User: The site I'm studying on the KilA-N domain-containing protein from Halodesulfovibrio sp. poses a mixed problem. An exposed strand offers its backbone, greasy and aromatic side chains sit beside it, and acidic residues lie close by. A binder has to bury grease without stranding charge. My starting point is a nanobody.

Target: MKRQVELTFNGITALIESDDEGFFNLKDIWKSFKLPDSKRPQNWRDEMRRVLENDAKLRHYGKGRNSKLLADEDAVYAYAGWVQPEFAF
Starting nanobody: QVQLVESGGGLVQAGGSLRLSCGASGTTIPLNSMGWYRQASGKQRELVASILGPAITVYADSVKGRFTISRDNAKNTVYLQMNSLKPEDTAVYYCKALLFGPDYVVTYWGQGTQVTVSS

In silico complex, binder last:
Amino acid sequence: MKRQVELTFNGITALIESDDEGFFNLKDIWKSFKLPDSKRPQNWRDEMRRVLENDAKLRHYGKGRNSKLLADEDAVYAYAGWVQPEFAF
Amino acid sequence: QVQLVESGGGLVQAGGSLRLSCGASGTTIPLNSMGWYRQASGKQRELVASILGPAITVYADSVKGRFTISRDNAKNTVYLQMNSLKPEDTAVYYCKALLFGPDYVVTYWGQGTQVTVSS
């Protein structure tokens, strides 16, 4: 079932739509919050990213520039914490 | 062992307000995310509102402008102020929390609290 949620991050509010399984494309979040190039989802390579993929909270499809990182709500929060580490605690 | 305990549910007339609270016990470590989900009879559990750290909030479109989530990090407690309640808000409301470790993630759920909105 697709869901729409309103996200407020770093003072910016955006409406983000999930896919039919409730997963959000992290590129949509990156674009909507105007995050810097260094914080593109493809640059997220830490151990938490691996843990989330192993737990099926984060799914990677495709290769290169056409790749997608799809995240459930939990993985969205983890991505946000990677983007701005002061929000992790 | 971490436990989430919800309170503040009950019966209220349409147009009324309720304030839900959810406290975490069994840990002194700040939980990374806390939030609220709800499940109406015969429906799937859905996100209502969630907060990560001090600044990131999420609201379902159906509750924005009426519900406000807030958090007291010192107490590991999350609140949901529900205003302008509608019969469609009738559901069991569940507290959810996440704890991120260095190489793991743990999800905690409360047992739920009933909110009933009569017309």

How does it sit there?

Model: Numbering runs straight along each chain, not by an antibody scheme. In the model, binder T57 and Y59 pair backbone to backbone with target T8 and E6. Binder I56 and V58 cover target F9, V5, L7 and Y77, while F100 packs against target M48 and A78. Binder K64 and K96 form salt bridges with target E6 and D74. Everything here, poses and binding effects alike, is computed from modelled structures, not measured.

User: The starting design is the current lead, then. I wonder if you could help me understand the effect of L52→V/I56→T, both in CDR2, on how well the binder recognises the target.

Model: L52 packs on target Y77, and I56 on target F9. Recognition is predicted to suffer badly, so the lead stays. The model finds no dependable pose, leaving no new contacts to read. Both edits trim greasy surface, and threonine adds polarity, which may be the cost; the pair can't be separated.

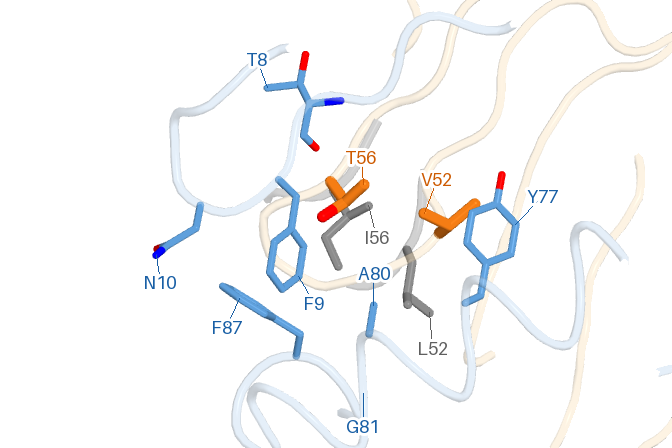
I56→T and L52→V laid onto the earlier pose, near target F9, Y77 and F87, with the old side chains gray, the new ones orange and the target's residues blue. Dashes in these pictures mark polar contacts in a single prediction; the text follows the consensus of the predictions, so the two can differ.

User: Would it be possible for you to tell me how binding shifts, if at all, with the N32→E/F100→S mutant?

Model: In CDR1, the N32 side chain hydrogen-bonds to the backbone of target A88; in CDR3, F100 packs on target M48 and A78. Predicted binding shifts sharply downward, and the lead is unchanged. No trustworthy placement emerges. Small, polar serine probably can't replace phenylalanine's greasy contact, though the new acid at 32 may share the blame.

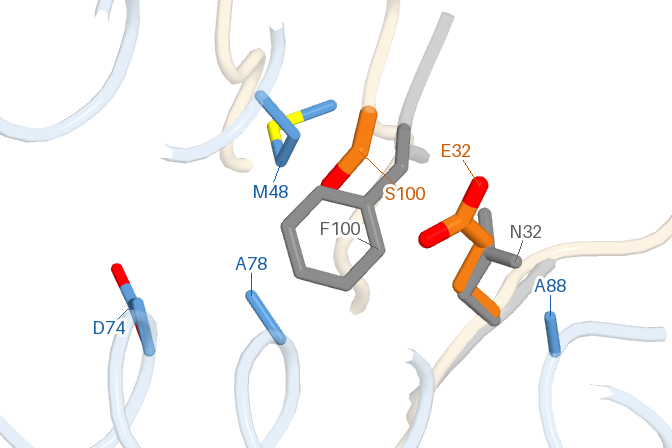
F100→S and N32→E laid onto the earlier pose, with target M48, D74, A78 and A88.

User: Is complex formation with the target favoured or disfavoured by S33→D/F100→L?

Model: S33, in CDR1, packs on target Y77, and F100 on M48 and A78. Strongly disfavoured, by prediction; the lead holds. Again the pose is unreliable. Leucine is still greasy, so the charge introduced at 33 is the likelier suspect, but no variant here tests it alone.

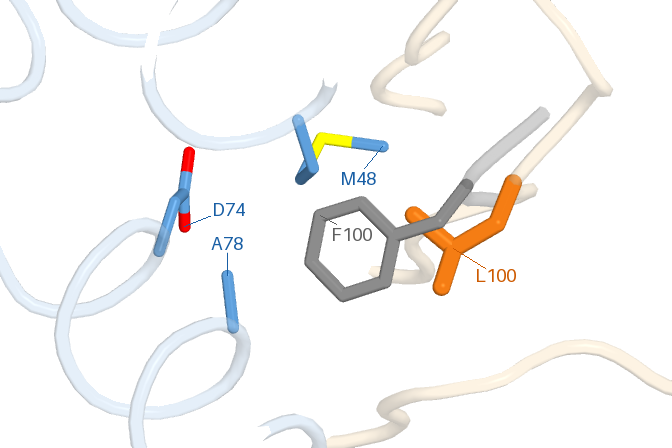
F100→L laid onto the earlier pose, with target M48, D74 and A78.

User: What about K96→Y, a single edit in CDR3? Does recognition improve or suffer?

Model: K96 forms a salt bridge with target D74. Recognition is expected to suffer badly, and the lead stays put. The mutant has no pose worth interpreting. Because this edit stands alone, the loss is its own: tyrosine has no positive charge to offer an acidic residue, which likely explains it.

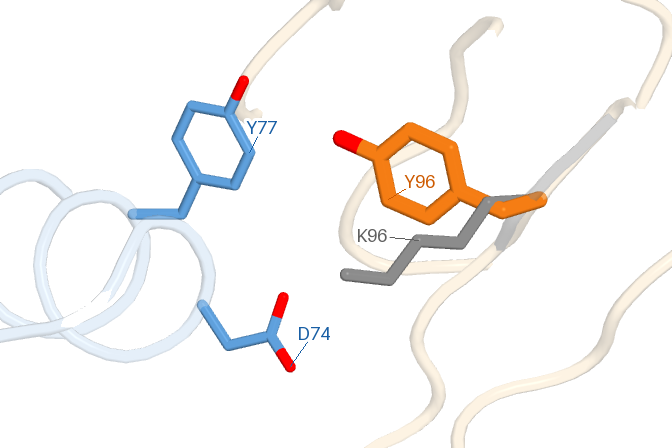
K96→Y laid onto the earlier pose, with target D74 and Y77.

User: How does binding shift, if at all, with S50→R/A55→L?

Model: Both are in CDR2. S50 hydrogen-bonds to target Y77 and packs on it, while A55 packs on target F87. The predicted shift is steeply downward, so the lead remains. The model can't place this mutant confidently. Two small residues have become large ones, and crowding is a reasonable guess, without saying which matters more.

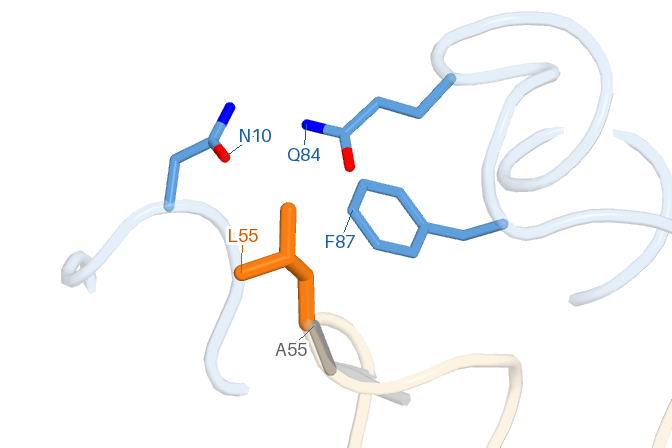
A55→L, with target N10, Q84 and F87.

User: Is the complex favoured or disfavoured by G101→P/V105→E in CDR3?

Model: G101 only grazes target M48, and V105 makes similarly light contact with V51 and L52. Disfavoured, and heavily, in the predictions; the lead is kept. No firm pose results. An acid facing greasy V51 and L52 is a plausible problem, but the proline could equally be at fault.

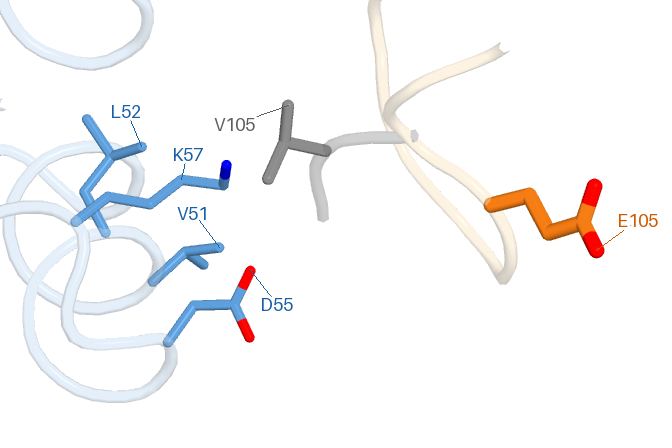
V105→E laid onto the earlier pose, with target V51, L52, D55 and K57.

User: Now G53→R/F100→I. What is its effect on recognition?

Model: G53, in CDR2, lies at the fringe of contact with target F87; F100 packs on M48 and A78. Recognition is predicted to suffer greatly, and the lead doesn't change. The pose can't be relied on. Isoleucine keeps position 100 greasy, so the bulky, charged arginine looks the more suspicious partner, but that is unproven.

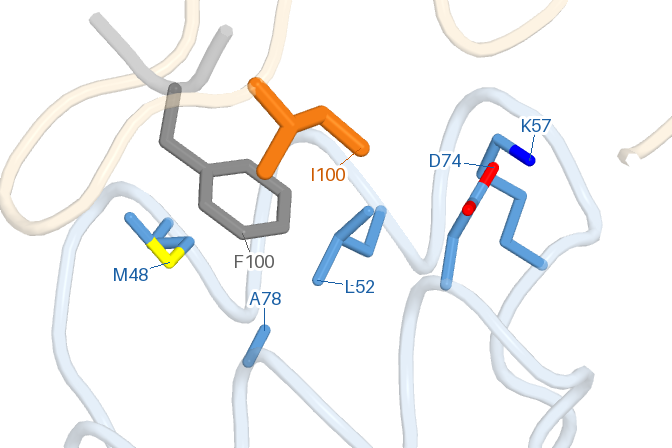
F100→I, with target M48, L52, K57, D74 and A78.

User: And T28→D in CDR1? Does binding shift?

Model: T28 has no steady contact with the target. Predicted binding shifts upward, so the T28→D mutant becomes the current lead. D28 touches nothing either. Elsewhere, binder A55 gains a backbone-to-backbone hydrogen bond with target N10 and I56 packs on Y77, while S33 loses its packing there. These changes don't show how a residue without contacts helps.

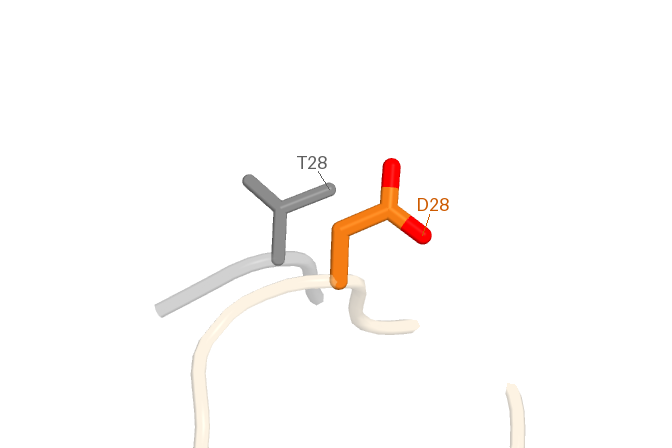
T28→D, with no target residue close enough to be drawn.

User: On that lead, is complex formation favoured or disfavoured by I56→F?

Model: I56 now packs on target L7, F9 and Y77. Disfavoured, by a plain margin, in the predictions; the T28→D lead stays. F56 keeps those contacts and adds V76 and A80, and S50 regains its bond to Y77. But N32 loses packing on Y77, P54 on A88, and D61 its backbone pairing with Q4. The larger ring may fit locally at its neighbours' expense.

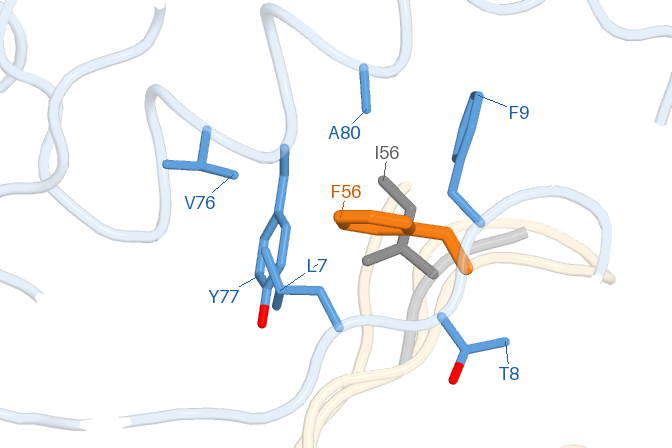
I56→F, with target L7, T8, F9, V76, Y77 and A80.

User: I'd like to understand how L52→D/F100→E affects recognition.

Model: L52 packs on target Y77, and F100 on M48, Y77 and A78. Recognition is modelled as suffering badly, so the lead survives. No credible pose comes back. Both edits put negative charge where greasy side chains were packing, a poor exchange on chemical grounds, though their shares can't be divided.

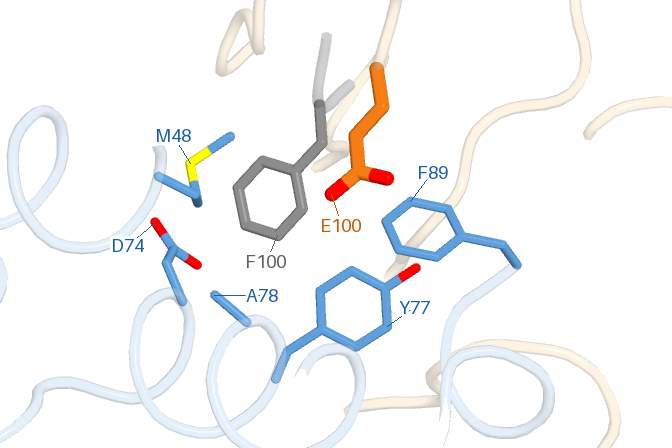
F100→E laid onto the earlier pose, with target M48, D74, Y77, A78 and F89.

User: How does binding shift with A55→L/I56→S?

Model: A55 packs on target F87 and pairs through its backbone with N10; I56 packs on L7, F9 and Y77. Predicted binding shifts far downward, and the lead stands. The placement is too uncertain to read. Serine gives up most of isoleucine's greasy surface, a likely cost, while the leucine's part is unclear.

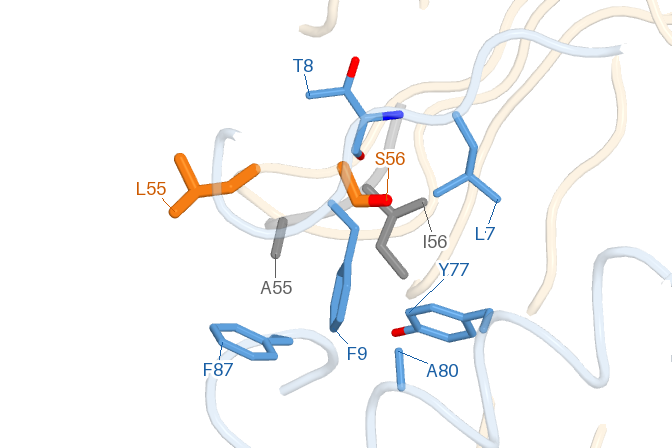
I56→S and A55→L laid onto the earlier pose, with target L7, F9, Y77 and F87.

User: Is the complex favoured or disfavoured by D28→I/F100→I?

Model: D28 touches nothing steadily; F100 packs on target M48, Y77 and A78. Strongly favoured, by prediction, and this mutant becomes the current lead, carrying I28 and I100. I28 is still contact-free, while I100 keeps M48 and Y77 but loses A78. T107 gains a hydrogen bond to D74, D61 packs on L15, and I56 loses Y77. Isoleucine's greasiness evidently suffices at 100 here, but the contacts don't explain so large a gain or apportion it.

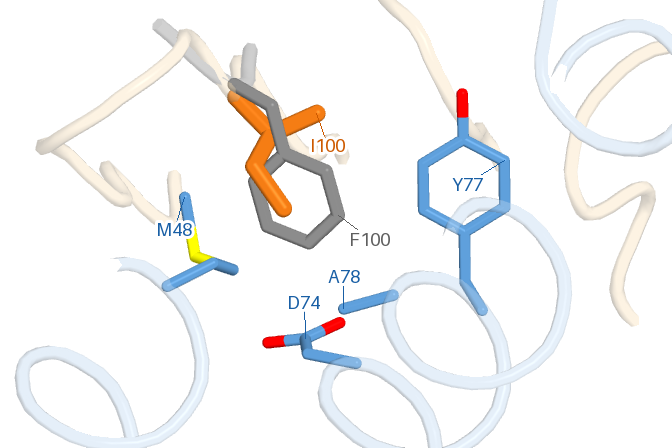
F100→I, with target M48, D74, Y77 and A78.

User: What does P54→F in CDR2 do to recognition?

Model: P54 packs on target F87, A88 and F89. Recognition is predicted to suffer severely, leaving the lead as it was. The model offers no secure pose. An aromatic ring might seem at home beside two phenylalanines, yet this single edit fails in the predictions; excess bulk is a possible reason.

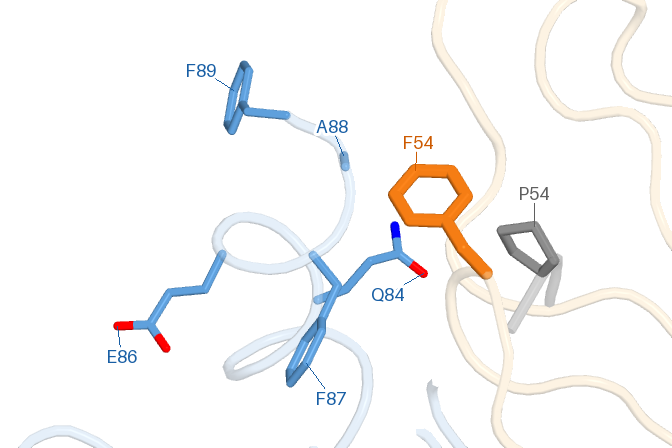
P54→F, with target Q84, E86, F87, A88 and F89.

User: Does binding shift with S33→I/L98→K?

Model: S33 just brushes target Y77, and L98, in CDR3, packs on D74 and Y77. The shift is expected to be sharply downward; the lead holds. There is no reliable pose. Lysine could in principle suit D74, so the loss may reflect leucine's missing greasy contact with Y77, or the bulkier residue at 33.

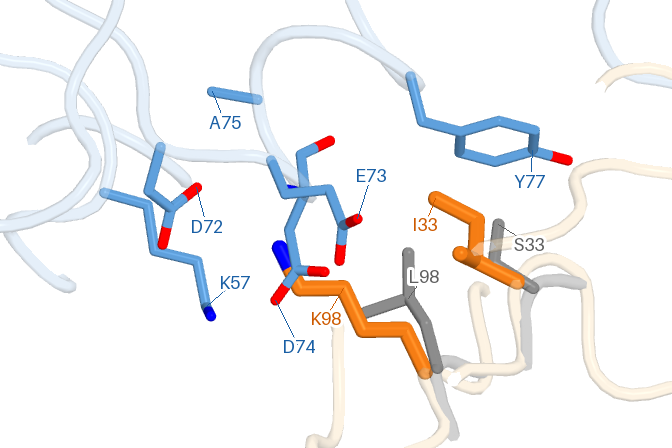
L98→K and S33→I laid onto the earlier pose, with target E73, D74 and Y77.

User: Is complex formation favoured or disfavoured by G53→A/T57→Y?

Model: G53 lies lightly against target Y77, F87 and A88; T57 pairs backbone to backbone with T8. Very much disfavoured, the predictions say, and the lead remains. The pose is not dependable. Both edits add bulk beside the paired strand, which may disturb it, but neither is tested separately.

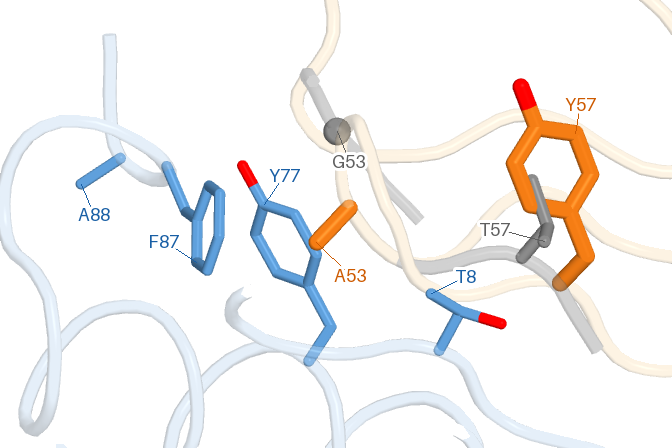
T57→Y and G53→A, with target T8, Y77, F87 and A88.

User: How well does the D103→E/V105→L mutant recognise the target?

Model: D103 sits close to target E47, M48 and V51, and V105 packs on M48, L52 and K57. Recognition is predicted to suffer badly, so the lead stays. This pose is readable: E103 packs on E47, and L105 on M48 and D74. S50 loses its bond to E73, L52 its packing there, and P54 its contact with A88. Pressing one acid against another is a likely penalty, though L105 changed too.

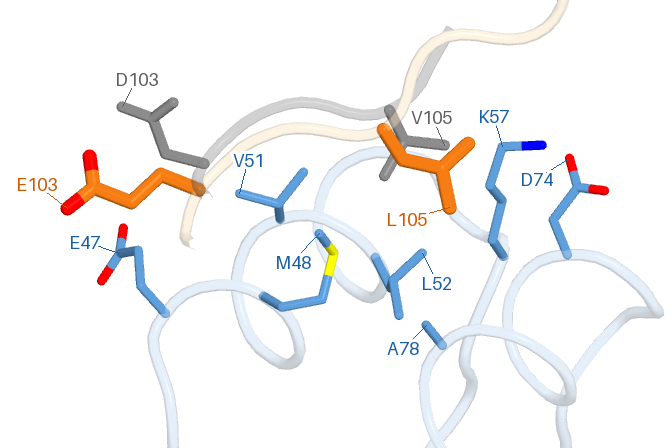
V105→L and D103→E, with target E47, M48, L52, K57 and D74.

User: How does I100→N/Y104→W shift binding?

Model: I100 packs on target M48 and Y77, while Y104 skims M48 and V51. Predicted binding drops steeply, and the lead is retained. No convincing pose is found. Asparagine's polar side chain is a poor match for that greasy contact, a likely contributor, with tryptophan's role unresolved.

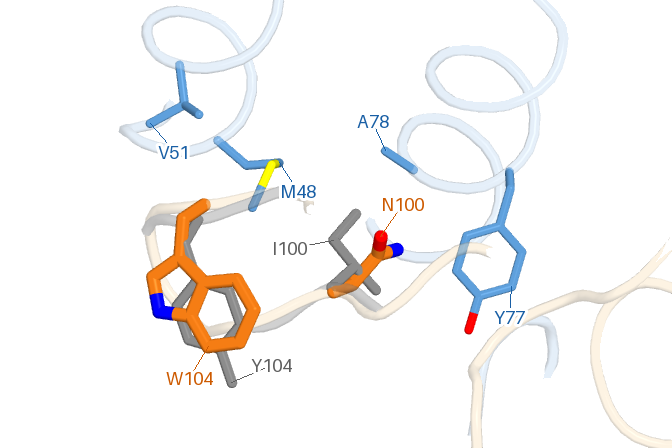
I100→N and Y104→W laid onto the earlier pose, with target M48, V51, Y77 and A78.

User: And is the complex favoured or disfavoured by I100→M/D103→L?

Model: I100 packs on target M48 and Y77; D103 sits near E47, M48 and V51. Favoured, by a plain margin, in the predictions, so this mutant takes over as the current lead. M100 packs on M48, Y77 and A78, and L103 on E47. Removing an acid from beside E47 probably eases repulsion, but the two edits can't be credited separately.

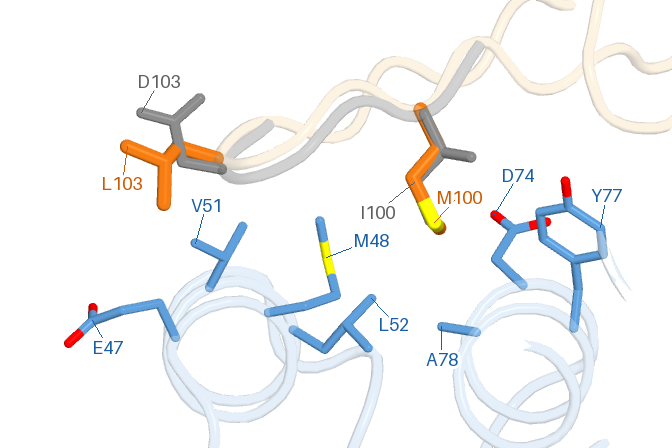
I100→M and D103→L, with target E47, M48, V51, Y77 and A78.

User: Where does that leave the design?

Model: That last lead is the overall best, predicted to bind far better than the start. It differs by T28→I/F100→M/D103→L.

Final design: QVQLVESGGGLVQAGGSLRLSCGASGTIIPLNSMGWYRQASGKQRELVASILGPAITVYADSVKGRFTISRDNAKNTVYLQMNSLKPEDTAVYYCKALLMGPLYVVTYWGQGTQVTVSS

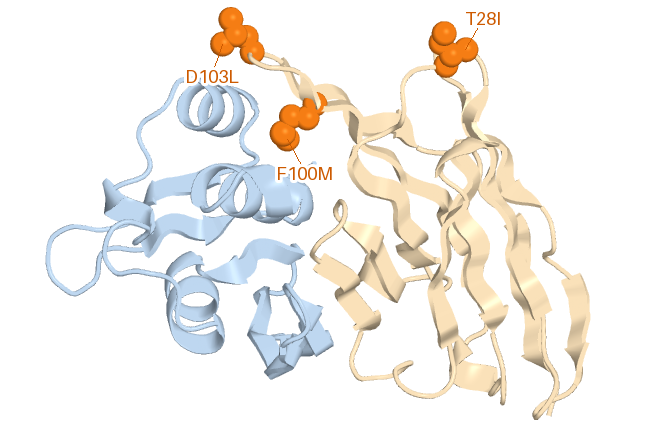
The whole final complex, target pale blue and binder pale orange, with the side chains that differ from the start as orange spheres.

User: So what does this target want from a binder?

Model: The predictions favour a greasy, uncharged side chain at binder 100, against target M48 and Y77. Methionine and isoleucine appear in successive leads, while serine, glutamate and asparagine appear only in failures, always with a partner edit. Keep lysine at 96 for target E73 and D74; K64 likewise pairs with E6.

In CDR2, keep I56 against L7 and F9, since phenylalanine alone does worse, and keep P54 beside F87, A88 and F89. Small residues at 50, 53 and 55 look prudent, as does leaving T57 and Y59 to pair with the strand, though the edits tried at 50, 53, 55 and 57 all came in pairs.

Near E47, leucine at 103 looks better than an acid, with the same caution. Position 28 can matter without touching the target, for reasons the contacts don't reveal. Above all, avoid putting acids or polar groups into the greasy contacts, or bulk where the fit is already close.